# Mutational analysis of a minibinder against a Mut7-C RNase domain protein

## The starting design

The starting design was a helical minibinder of 64 residues, modelled against a Mut7-C RNase domain-containing protein from Ferrimonas balearica. Structures and outcomes alike were computed, so everything said here about binding is a prediction and not a measurement.

Target sequence: MNAANPRFLTDAMLIRLARWLRALGYDTLDCPGANDAQLVARANDQQRWLLTRDRALLSELRPATALYIVSQQPLEQLGQVLSHFQLTPTHIPFSRCMLCNRPLVLLSPDVSLPTYASHRTNELCKRCPACNRVYWFGAHANRMTQTLNRAGLLPPG

Starting binder sequence: MEENFNETEKEALKLFKKLFKEKGIKDYEEAYIAMLLDSDIDDKDIEKVLEKVFGKDPEEVVKQ

Computed backbone of the complex, before any changes:
């Protein structure tokens, strides 16, 4: 149950939870367009915890490992997951793409940056190899940390 | 600006204006991540709106 390195699969109702989990570095897959049986099969085949708000899915299809997500609010959902698996993140690592779940790769300082990152050439940047989104530690990371701190999900500082 | 946006892009612009006014979010990256975490809007629609906003002056856009 409390695996040292849990991997997740979220249903279509948990898009923002998945993005938060990936932002914190947790491997969190989704399956756009999948029906319930396909979702459960994927979770079982890949040994992922199915995160869902669908009680009928859990009772009827009985995935091997699953967690019913109680709240409709993303930060409360995140808190439930972190508590259930005894996960204690201390920071936002920028290790994983929030959109694609792929591990991020370091960018060479010489690589051309997209417009939204053009003035960040002196910072460590990472890129998703699937969607090419560039990430760096900046003001959004500080704001995300503050949000999690206010919700009691990260320690101060 | 809005006259060239579909309904989802208009929704994204409305969200940006809200984040700008209510949370003081004035940077492209910060806005993108906040919009991605605060909505179910597709990332491509967010990008399209933000490219237009930050291709101009976001403070002037918000006043419109």
């Amino acid at each position: 149950m409390n695996a040292a390195n849990p991997r997740f699969l979220t249903d279509a109702m948990l898009i923002r939870l998945a993005r938060w989990l990936r932002a914190l570095g947790y491997d969190t897959l989704d399956c756009p367009g999948a029906n319930d049986a396909q979702l459960v099969a994927r979770a079982n085949d890949q040994q992922r915890w199915l995160l869902t708000r669908d009680r009928a899915l859990l009772s009827e299809l009985r995935p091997a490992t699953a967690l019913y997500i109680v709240s409709q609010q993303p930060l409360e959902q995140l808190g439930q997951v972190l508590s259930h698996f005894q996960l204690t993140p201390t920071h936002i690592p920028f290790s994983r793409c929030m959109l694609c779940n792929r591990p991020l790769v370091l960018l060479s300082p010489d690589v051309s940056l997209p417009t939204y990152a053009s003035h960040r050439t002196n910072e460590l940047c990472k890129r998703c190899p699937a969607c090419n989104r560039v990430y760096w530690f900046g003001a959004h990371a500080n704001r995300m940390t503050q949000t999690l701190n206010r919700a009691g999900l990260l320690p101060p500082g | 600006m809005e006259e060239n946006f579909n309904e989802t892009e208009k929704e994204a612009l409305k969200l940006f204006k809200k984040l700008f006014k209510e949370k003081g979010i004035k940077d492209y990256e910060e806005a993108y991540i906040a919009m991605l975490l605060d909505s179910d809007i597709d990332d491509k629609d967010i990008e399209k709106v933000l490219e237009k906003v930050f291709g101009k002056d976001p403070e002037e856009v918000v006043k419109q």

The binder sat on the target mainly through its second helix. Near the start of that helix, Tyr28 lay against target Tyr116, and Glu29 against target Trp136 and His140. Further along, Ile33, Leu36 and Leu37 covered a largely nonpolar patch that included the target's Trp20, Met98, Leu99 and Met144. Arginines bordered this patch, and binder Glu30 and Asp40 formed salt bridges with target Arg143 and Arg16, respectively. Each step mutated the best design so far and was compared with it.

## Step 1: L37R

L37R was computed to be strongly unfavorable. Leu37, in the binder's second helix, had nestled among target Arg19, Trp20, Met98 and Met144, whereas the arginine variant could not be docked reliably. A positive charge was probably costly to bury in this greasy site, especially beside a target arginine. Leucine was retained.

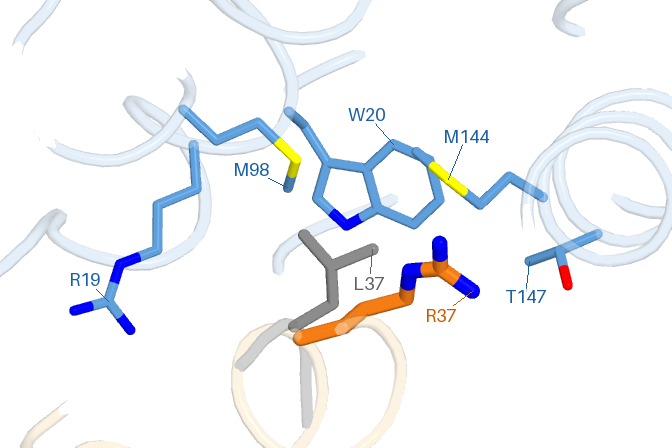
L37R, laid onto the earlier design's pose, near target Arg19, Trp20, Met98 and Met144, with the old side chain in gray, the new one in orange and target residues in blue. Throughout, dashed lines are the polar contacts of just the one model drawn; the description keeps to bonds found in a majority of the models.

## Step 2: E29K + I33G + I41V

Predicted affinity decreased with E29K + I33G + I41V. Binder Glu29 had hydrogen-bonded to target His140, Ile33 had rested on target Met98, His140 and Met144, and loop residue Ile41 had only grazed target Arg19. The variant's placement was uncertain. Glycine removes nonpolar surface and tends to weaken helices, making I33G a plausible cause, but its effect was not isolated. All three mutations were dropped.

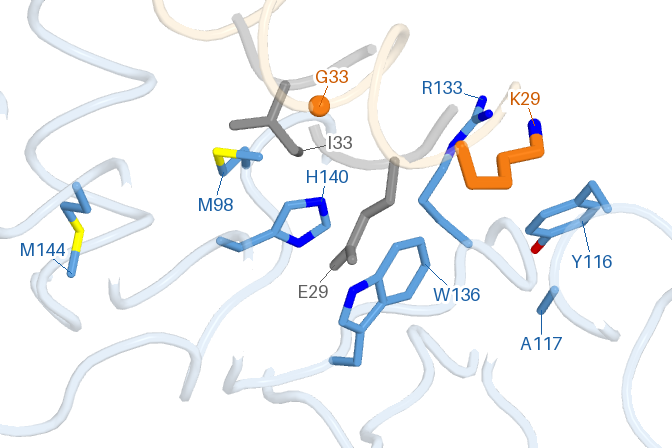
E29K and I33G, with target Met98, Trp136, His140 and Met144.

## Step 3: Y32H

Y32H left the prediction essentially unchanged. Tyr32, in the second helix, had leaned on Arg133 in a target strand. Histidine kept that contact and added a hydrogen bond to the same arginine, which perhaps only made up for its smaller ring. Tyrosine stayed in place.

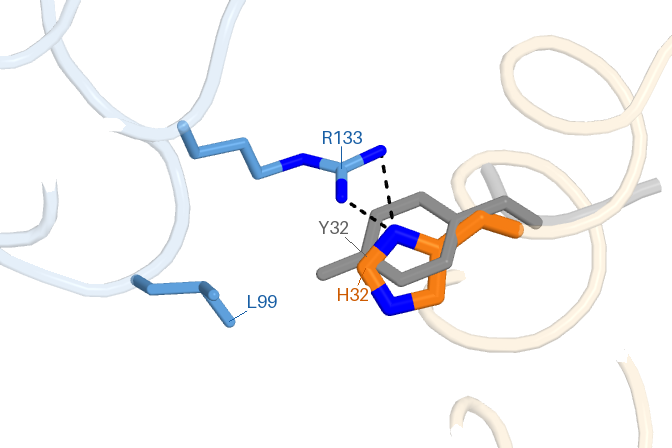
Y32H, with target Leu99 and Arg133.

## Step 4: L36F

The L36F variant underperformed badly in silico and was discarded. Binder Leu36 had fitted against target Arg19 and Leu99 while its backbone hydrogen-bonded to Arg19. With phenylalanine, no dependable arrangement emerged. Since both side chains are hydrophobic, the difficulty was probably shape: a broad, rigid ring may not fit where the branched leucine did.

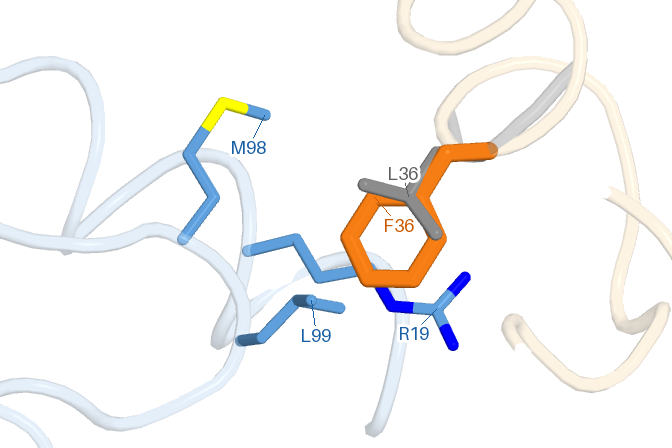
L36F, with target Arg19, Met98 and Leu99.

## Step 5: K23F + L37W + E51Q

K23F + L37W + E51Q came out behind in the prediction. Lys23, in the binder's first helix, had made a backbone hydrogen bond to target Arg143, while Glu51, in the third helix, had no lasting target contact. Tryptophan may have overfilled the space that Leu37 occupied beside target Trp20 and Met98. However, the variant had no trustworthy pose, and the other mutations could have contributed. The starting design remained the best so far.

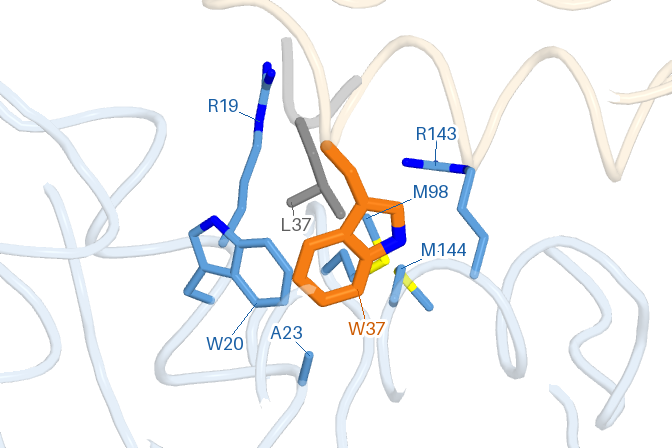
L37W, with target Arg19, Trp20, Met98 and Met144.

## Step 6: K23E

With K23E, predicted affinity increased. The backbone hydrogen bond from binder Lys23 to target Arg143 gave way to a salt bridge from the new glutamate. The surroundings of that arginine also changed: binder Ala34 settled against it and Asp38 paired with it, while Ile25 and Glu30 lost their contacts with it. Replacing a like charge with an opposite one probably helped, along with this rearrangement. K23E was carried forward.

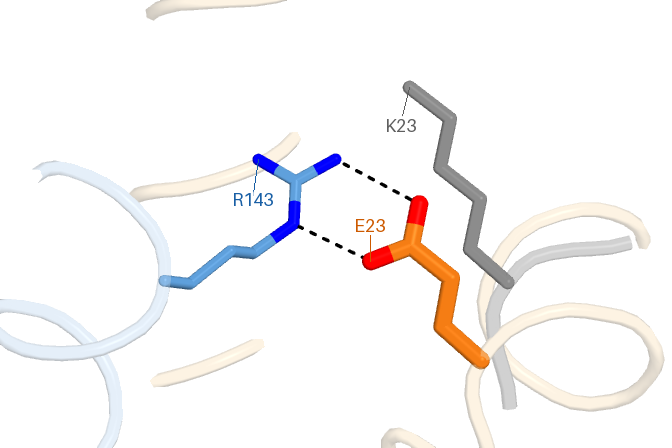
K23E, with target Arg143.

## Step 7: E23F

E23F was computed to be unfavorable. Phenylalanine lay against target Arg143 but could not reproduce the glutamate's salt bridge. Binder Ile25 gained contact with target His140, and Asp27 and Glu30 with target Trp136, while Tyr28 left target Tyr116 and Ala34 left Arg143. The added packing apparently did not repay these losses, and Glu23 was kept.

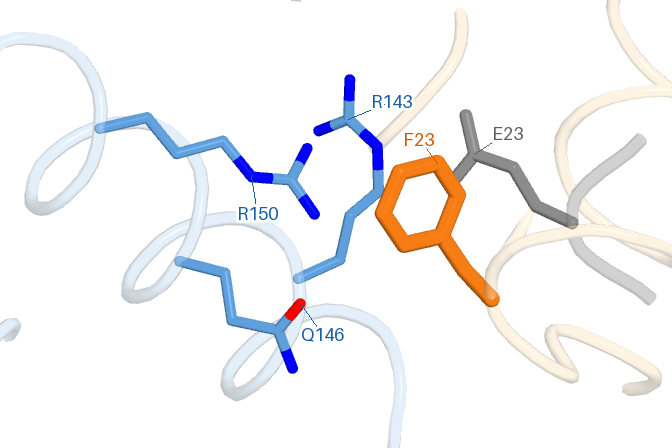
E23F, with target Arg143, Gln146 and Arg150.

## Step 8: E23D + D38A + E47D

E23D + D38A + E47D fell far behind in the prediction. Binder Glu23 and Asp38 had both formed salt bridges with target Arg143, and Glu47, in the third helix, had formed one with target Arg133. Shortening the glutamates and removing the charge at position 38 may have weakened these pairings together. The variant could not be placed with confidence, no single mutation could be blamed, and none was kept.

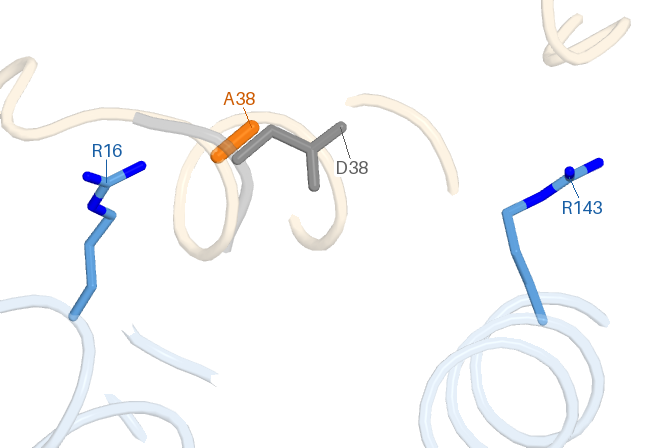
D38A, with target Arg16 and Arg143.

## Step 9: T8V + Y32K + D43A

The combination T8V + Y32K + D43A outperformed the best design so far in silico. Binder position 8, in the first helix, made no steady target contact before or after. Lys32 gave up the tyrosine's packing on target Arg133 and merely brushed target Val134. Ala43, in the third helix, touched target Leu99 as the aspartate had, but without bringing a charge to that nonpolar side chain.

Elsewhere, binder Asp40 gained packing on target Ile15, Glu47 gained packing on target Arg133, and the Ile41 backbone formed a hydrogen bond to target Arg19. A better match to Leu99 was one possible explanation, but credit could not be assigned to any one mutation. All three were carried forward.

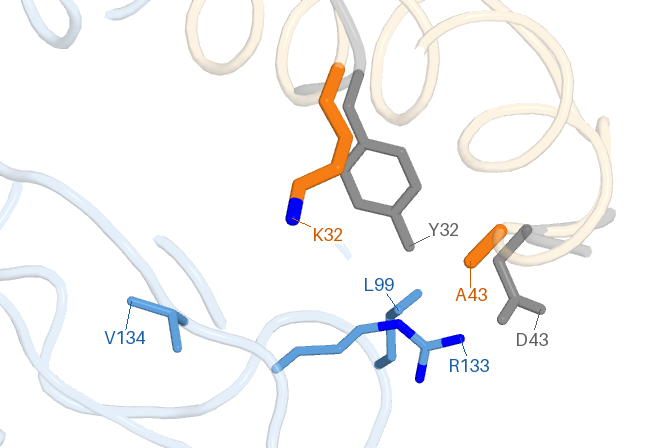
D43A and Y32K, with target Leu99, Arg133 and Val134.

## Step 10: E29D + D38E + E47K

Predicted affinity dropped sharply for E29D + D38E + E47K, and the set was rejected. Binder Glu29 had rested on target Trp136 and His140, and Asp38 had paired with target Arg143; both mutations kept the charge but altered its reach. E47K put a positive charge where a salt bridge to target Arg133 had been. Repulsion there was a reasonable suspect, although the variant gave no reliable pose and the mutations were not separated.

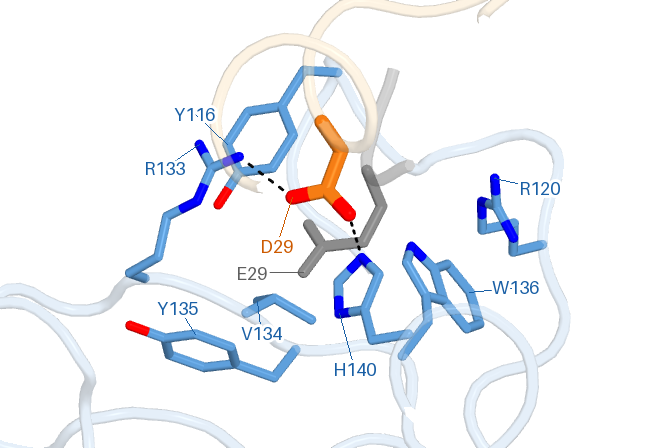
E29D, with target Arg120, Val134, Trp136 and His140.

## Step 11: E23K + D27A + E47M

E23K + D27A + E47M was computed to be highly unfavorable. Each mutation removed an acidic binder side chain from a salt bridge with the target: Glu23 with Arg143, loop residue Asp27 with Arg120, and Glu47 with Arg133. No convincing complex resulted, possibly because so much charge complementarity was lost at once. The design from step 9 remained the best so far.

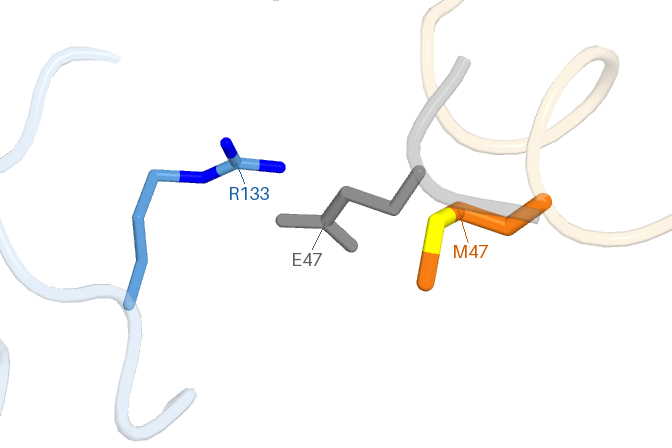
E47M, with target Arg133.

## Step 12: E23K + E29Q + D38E

E23K + E29Q + D38E came out about level in the prediction. Binder positions 23 and 38 lost their salt bridges to target Arg143, although Glu30 paired with it instead and Ile25 returned to it. Binder Asp27 also lost its bridge to target Arg120, and Ala34 left Arg143. Meanwhile, Gln29 extended its packing to target Tyr135 and hydrogen-bonded to His140 and the Trp136 backbone.

Gains and losses may have cancelled. The result also suggested that neither E23K nor D38E alone accounted for the steep declines in the preceding two steps. The mutations were not adopted.

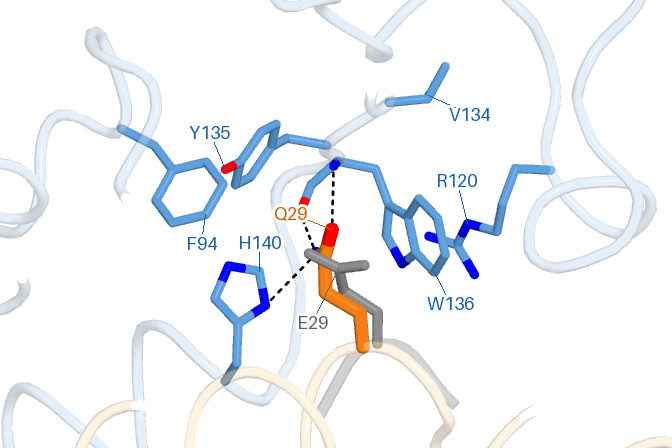
E29Q, with target Tyr135, Trp136 and His140.

## Step 13: Y28W + I41E + D42Q

The variant Y28W + I41E + D42Q underperformed by a wide margin in silico. Binder Tyr28 had lain against target Tyr116. In the loop after the second helix, the Ile41 backbone had hydrogen-bonded to target Arg19, which Asp42 scarcely reached. The larger ring or an altered loop conformation could have been responsible, but with the pose unresolved, the contacts did not explain the result. None of these mutations was retained.

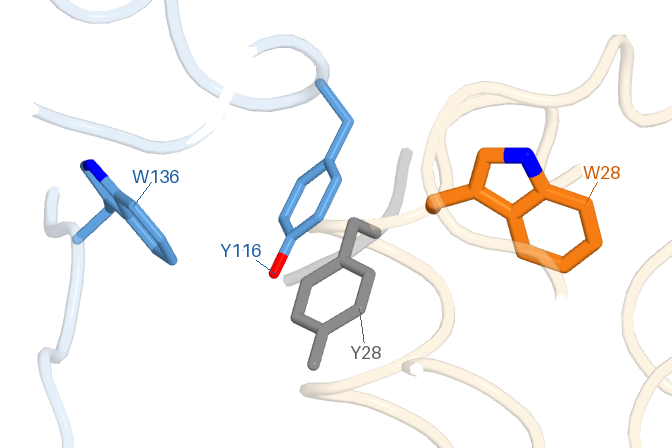
Y28W, laid onto the earlier design's pose, with target Tyr116 and Trp136.

## Step 14: E29A

E29A made no appreciable difference to predicted affinity. Alanine lost the glutamate's packing on target Trp136 and His140 but made a backbone hydrogen bond to His140, and binder Glu47 lost its packing on target Arg133. The glutamate therefore seemed to contribute little overall, perhaps because its packing was offset by the cost of partly burying a charge. The best design so far was unchanged.

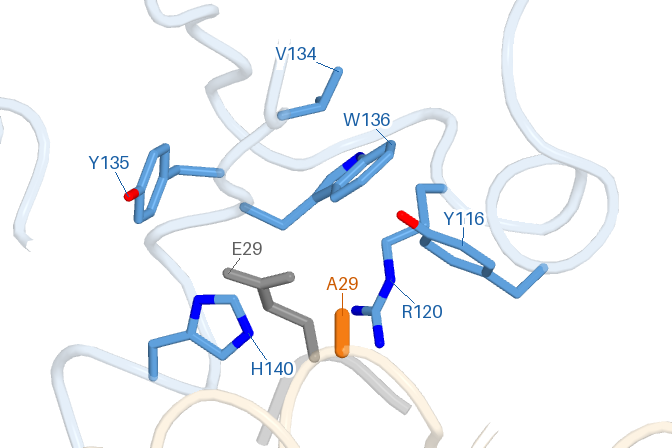
E29A, with target Val134, Trp136 and His140.

## Step 15: E29I

E29I came out ahead in the prediction. Whereas the glutamate had touched target Trp136 and His140, isoleucine packed against Val134 and Trp136 in the target's strand. Binder Asp27 gained a hydrogen bond to Trp136, Glu30 a salt bridge to target Arg120, and the Leu37 backbone a hydrogen bond to target Arg16. In exchange, binder Ile33 left target Met144, Leu37 left target Arg19, and Asp40 lost its bridge to Arg16.

Because alanine had been neutral, removing the charge was apparently not enough. The benefit probably came from nonpolar bulk that matched the strand surface. E29I was carried forward.

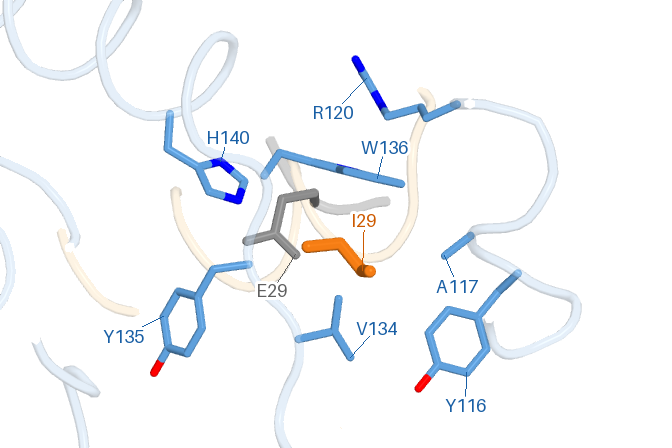
E29I, with target Arg120, Val134, Trp136 and His140.

## Step 16: I33Y

Predicted affinity decreased with I33Y. Binder Ile33 had sat among target Phe94, Met98, Tyr135 and His140. Tyrosine hydrogen-bonded to the backbone of target Val134 but lost contact with Phe94. Although binder Leu37 regained target Arg19, its backbone bond to target Trp20 disappeared, as did the links from binder Asp27 to target Trp136 and from Glu30 to target Arg120. The larger ring probably shifted the helix, and isoleucine was retained.

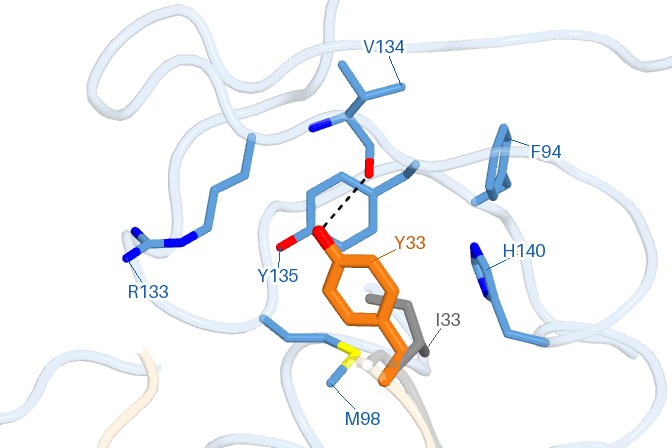
I33Y, with target Phe94, Met98, Val134, Tyr135 and His140.

## Step 17: L36D

L36D was computed to be very unfavorable and was not adopted. Binder Leu36 had packed against target Arg19, Met98 and Leu99, and the aspartate variant had no well-defined pose. Despite the nearby arginine, a short, charged side chain was probably a poor partner for the methionine and leucine. Together with L36F, this suggested that the site was sensitive to both polarity and shape.

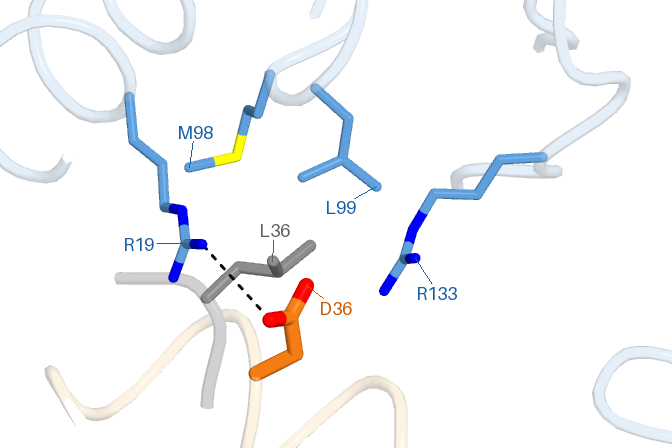
L36D, with target Arg19, Met98 and Leu99.

## The final design

The best design overall was that of step 15, carrying T8V + K23E + E29I + Y32K + D43A. It came out far ahead of the starting design in the prediction, and its interface was modelled with confidence.

Final binder sequence: MEENFNEVEKEALKLFKKLFKEEGIKDYIEAKIAMLLDSDIDAKDIEKVLEKVFGKDPEEVVKQ

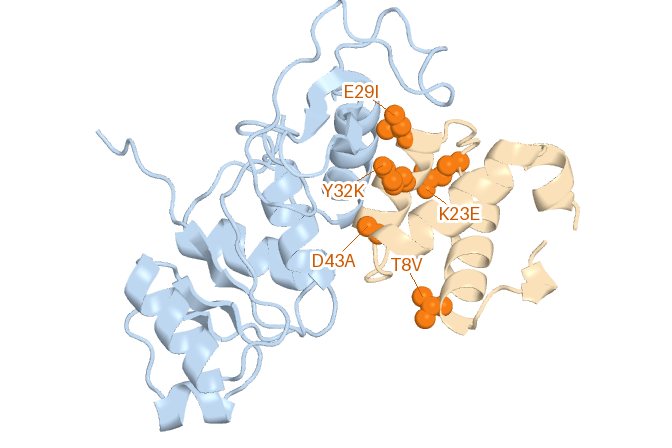
The final complex, with the target in pale blue, the binder in pale orange and the side chains that differ from the start as orange spheres.

## What the target wants from a binder

The predictions favored a helix presenting medium-sized aliphatic side chains: Ile29 against target Val134 and Trp136, Ile33 among Phe94, Met98, Tyr135 and His140, Leu36 against Arg19, Met98 and Leu99, and Leu37 against Trp20 and Met98. They argued against aromatic rings at binder positions 33 and 36, aspartate at 36 and arginine at 37. Glycine at 33 and tryptophan at 37 were also suspect, though tested only in combinations.

Around this core, the predictions favored acidic groups facing the target's arginines. Binder Glu23 and Asp38 paired with Arg143, Glu30 with Arg120, and Glu47 with Arg133. Of these, only Glu23 was supported by single mutations, and the pairings around Arg143 could rearrange without a net loss. Every variant that altered Glu47 fell far behind, although always with other mutations present. Binder position 32 tolerated several side chains, including a lysine near the like charge of target Arg133.

The favored design also kept Tyr28 on target Tyr116, placed Ala43 on target Leu99, and offered backbone hydrogen bonds to target Arg16, Arg19 and Trp20 from the end of the second helix and the following loop. Overall, the predictions favored a closely fitting aliphatic center with a largely acidic rim, and disfavored adding charge or oversized rings to that center.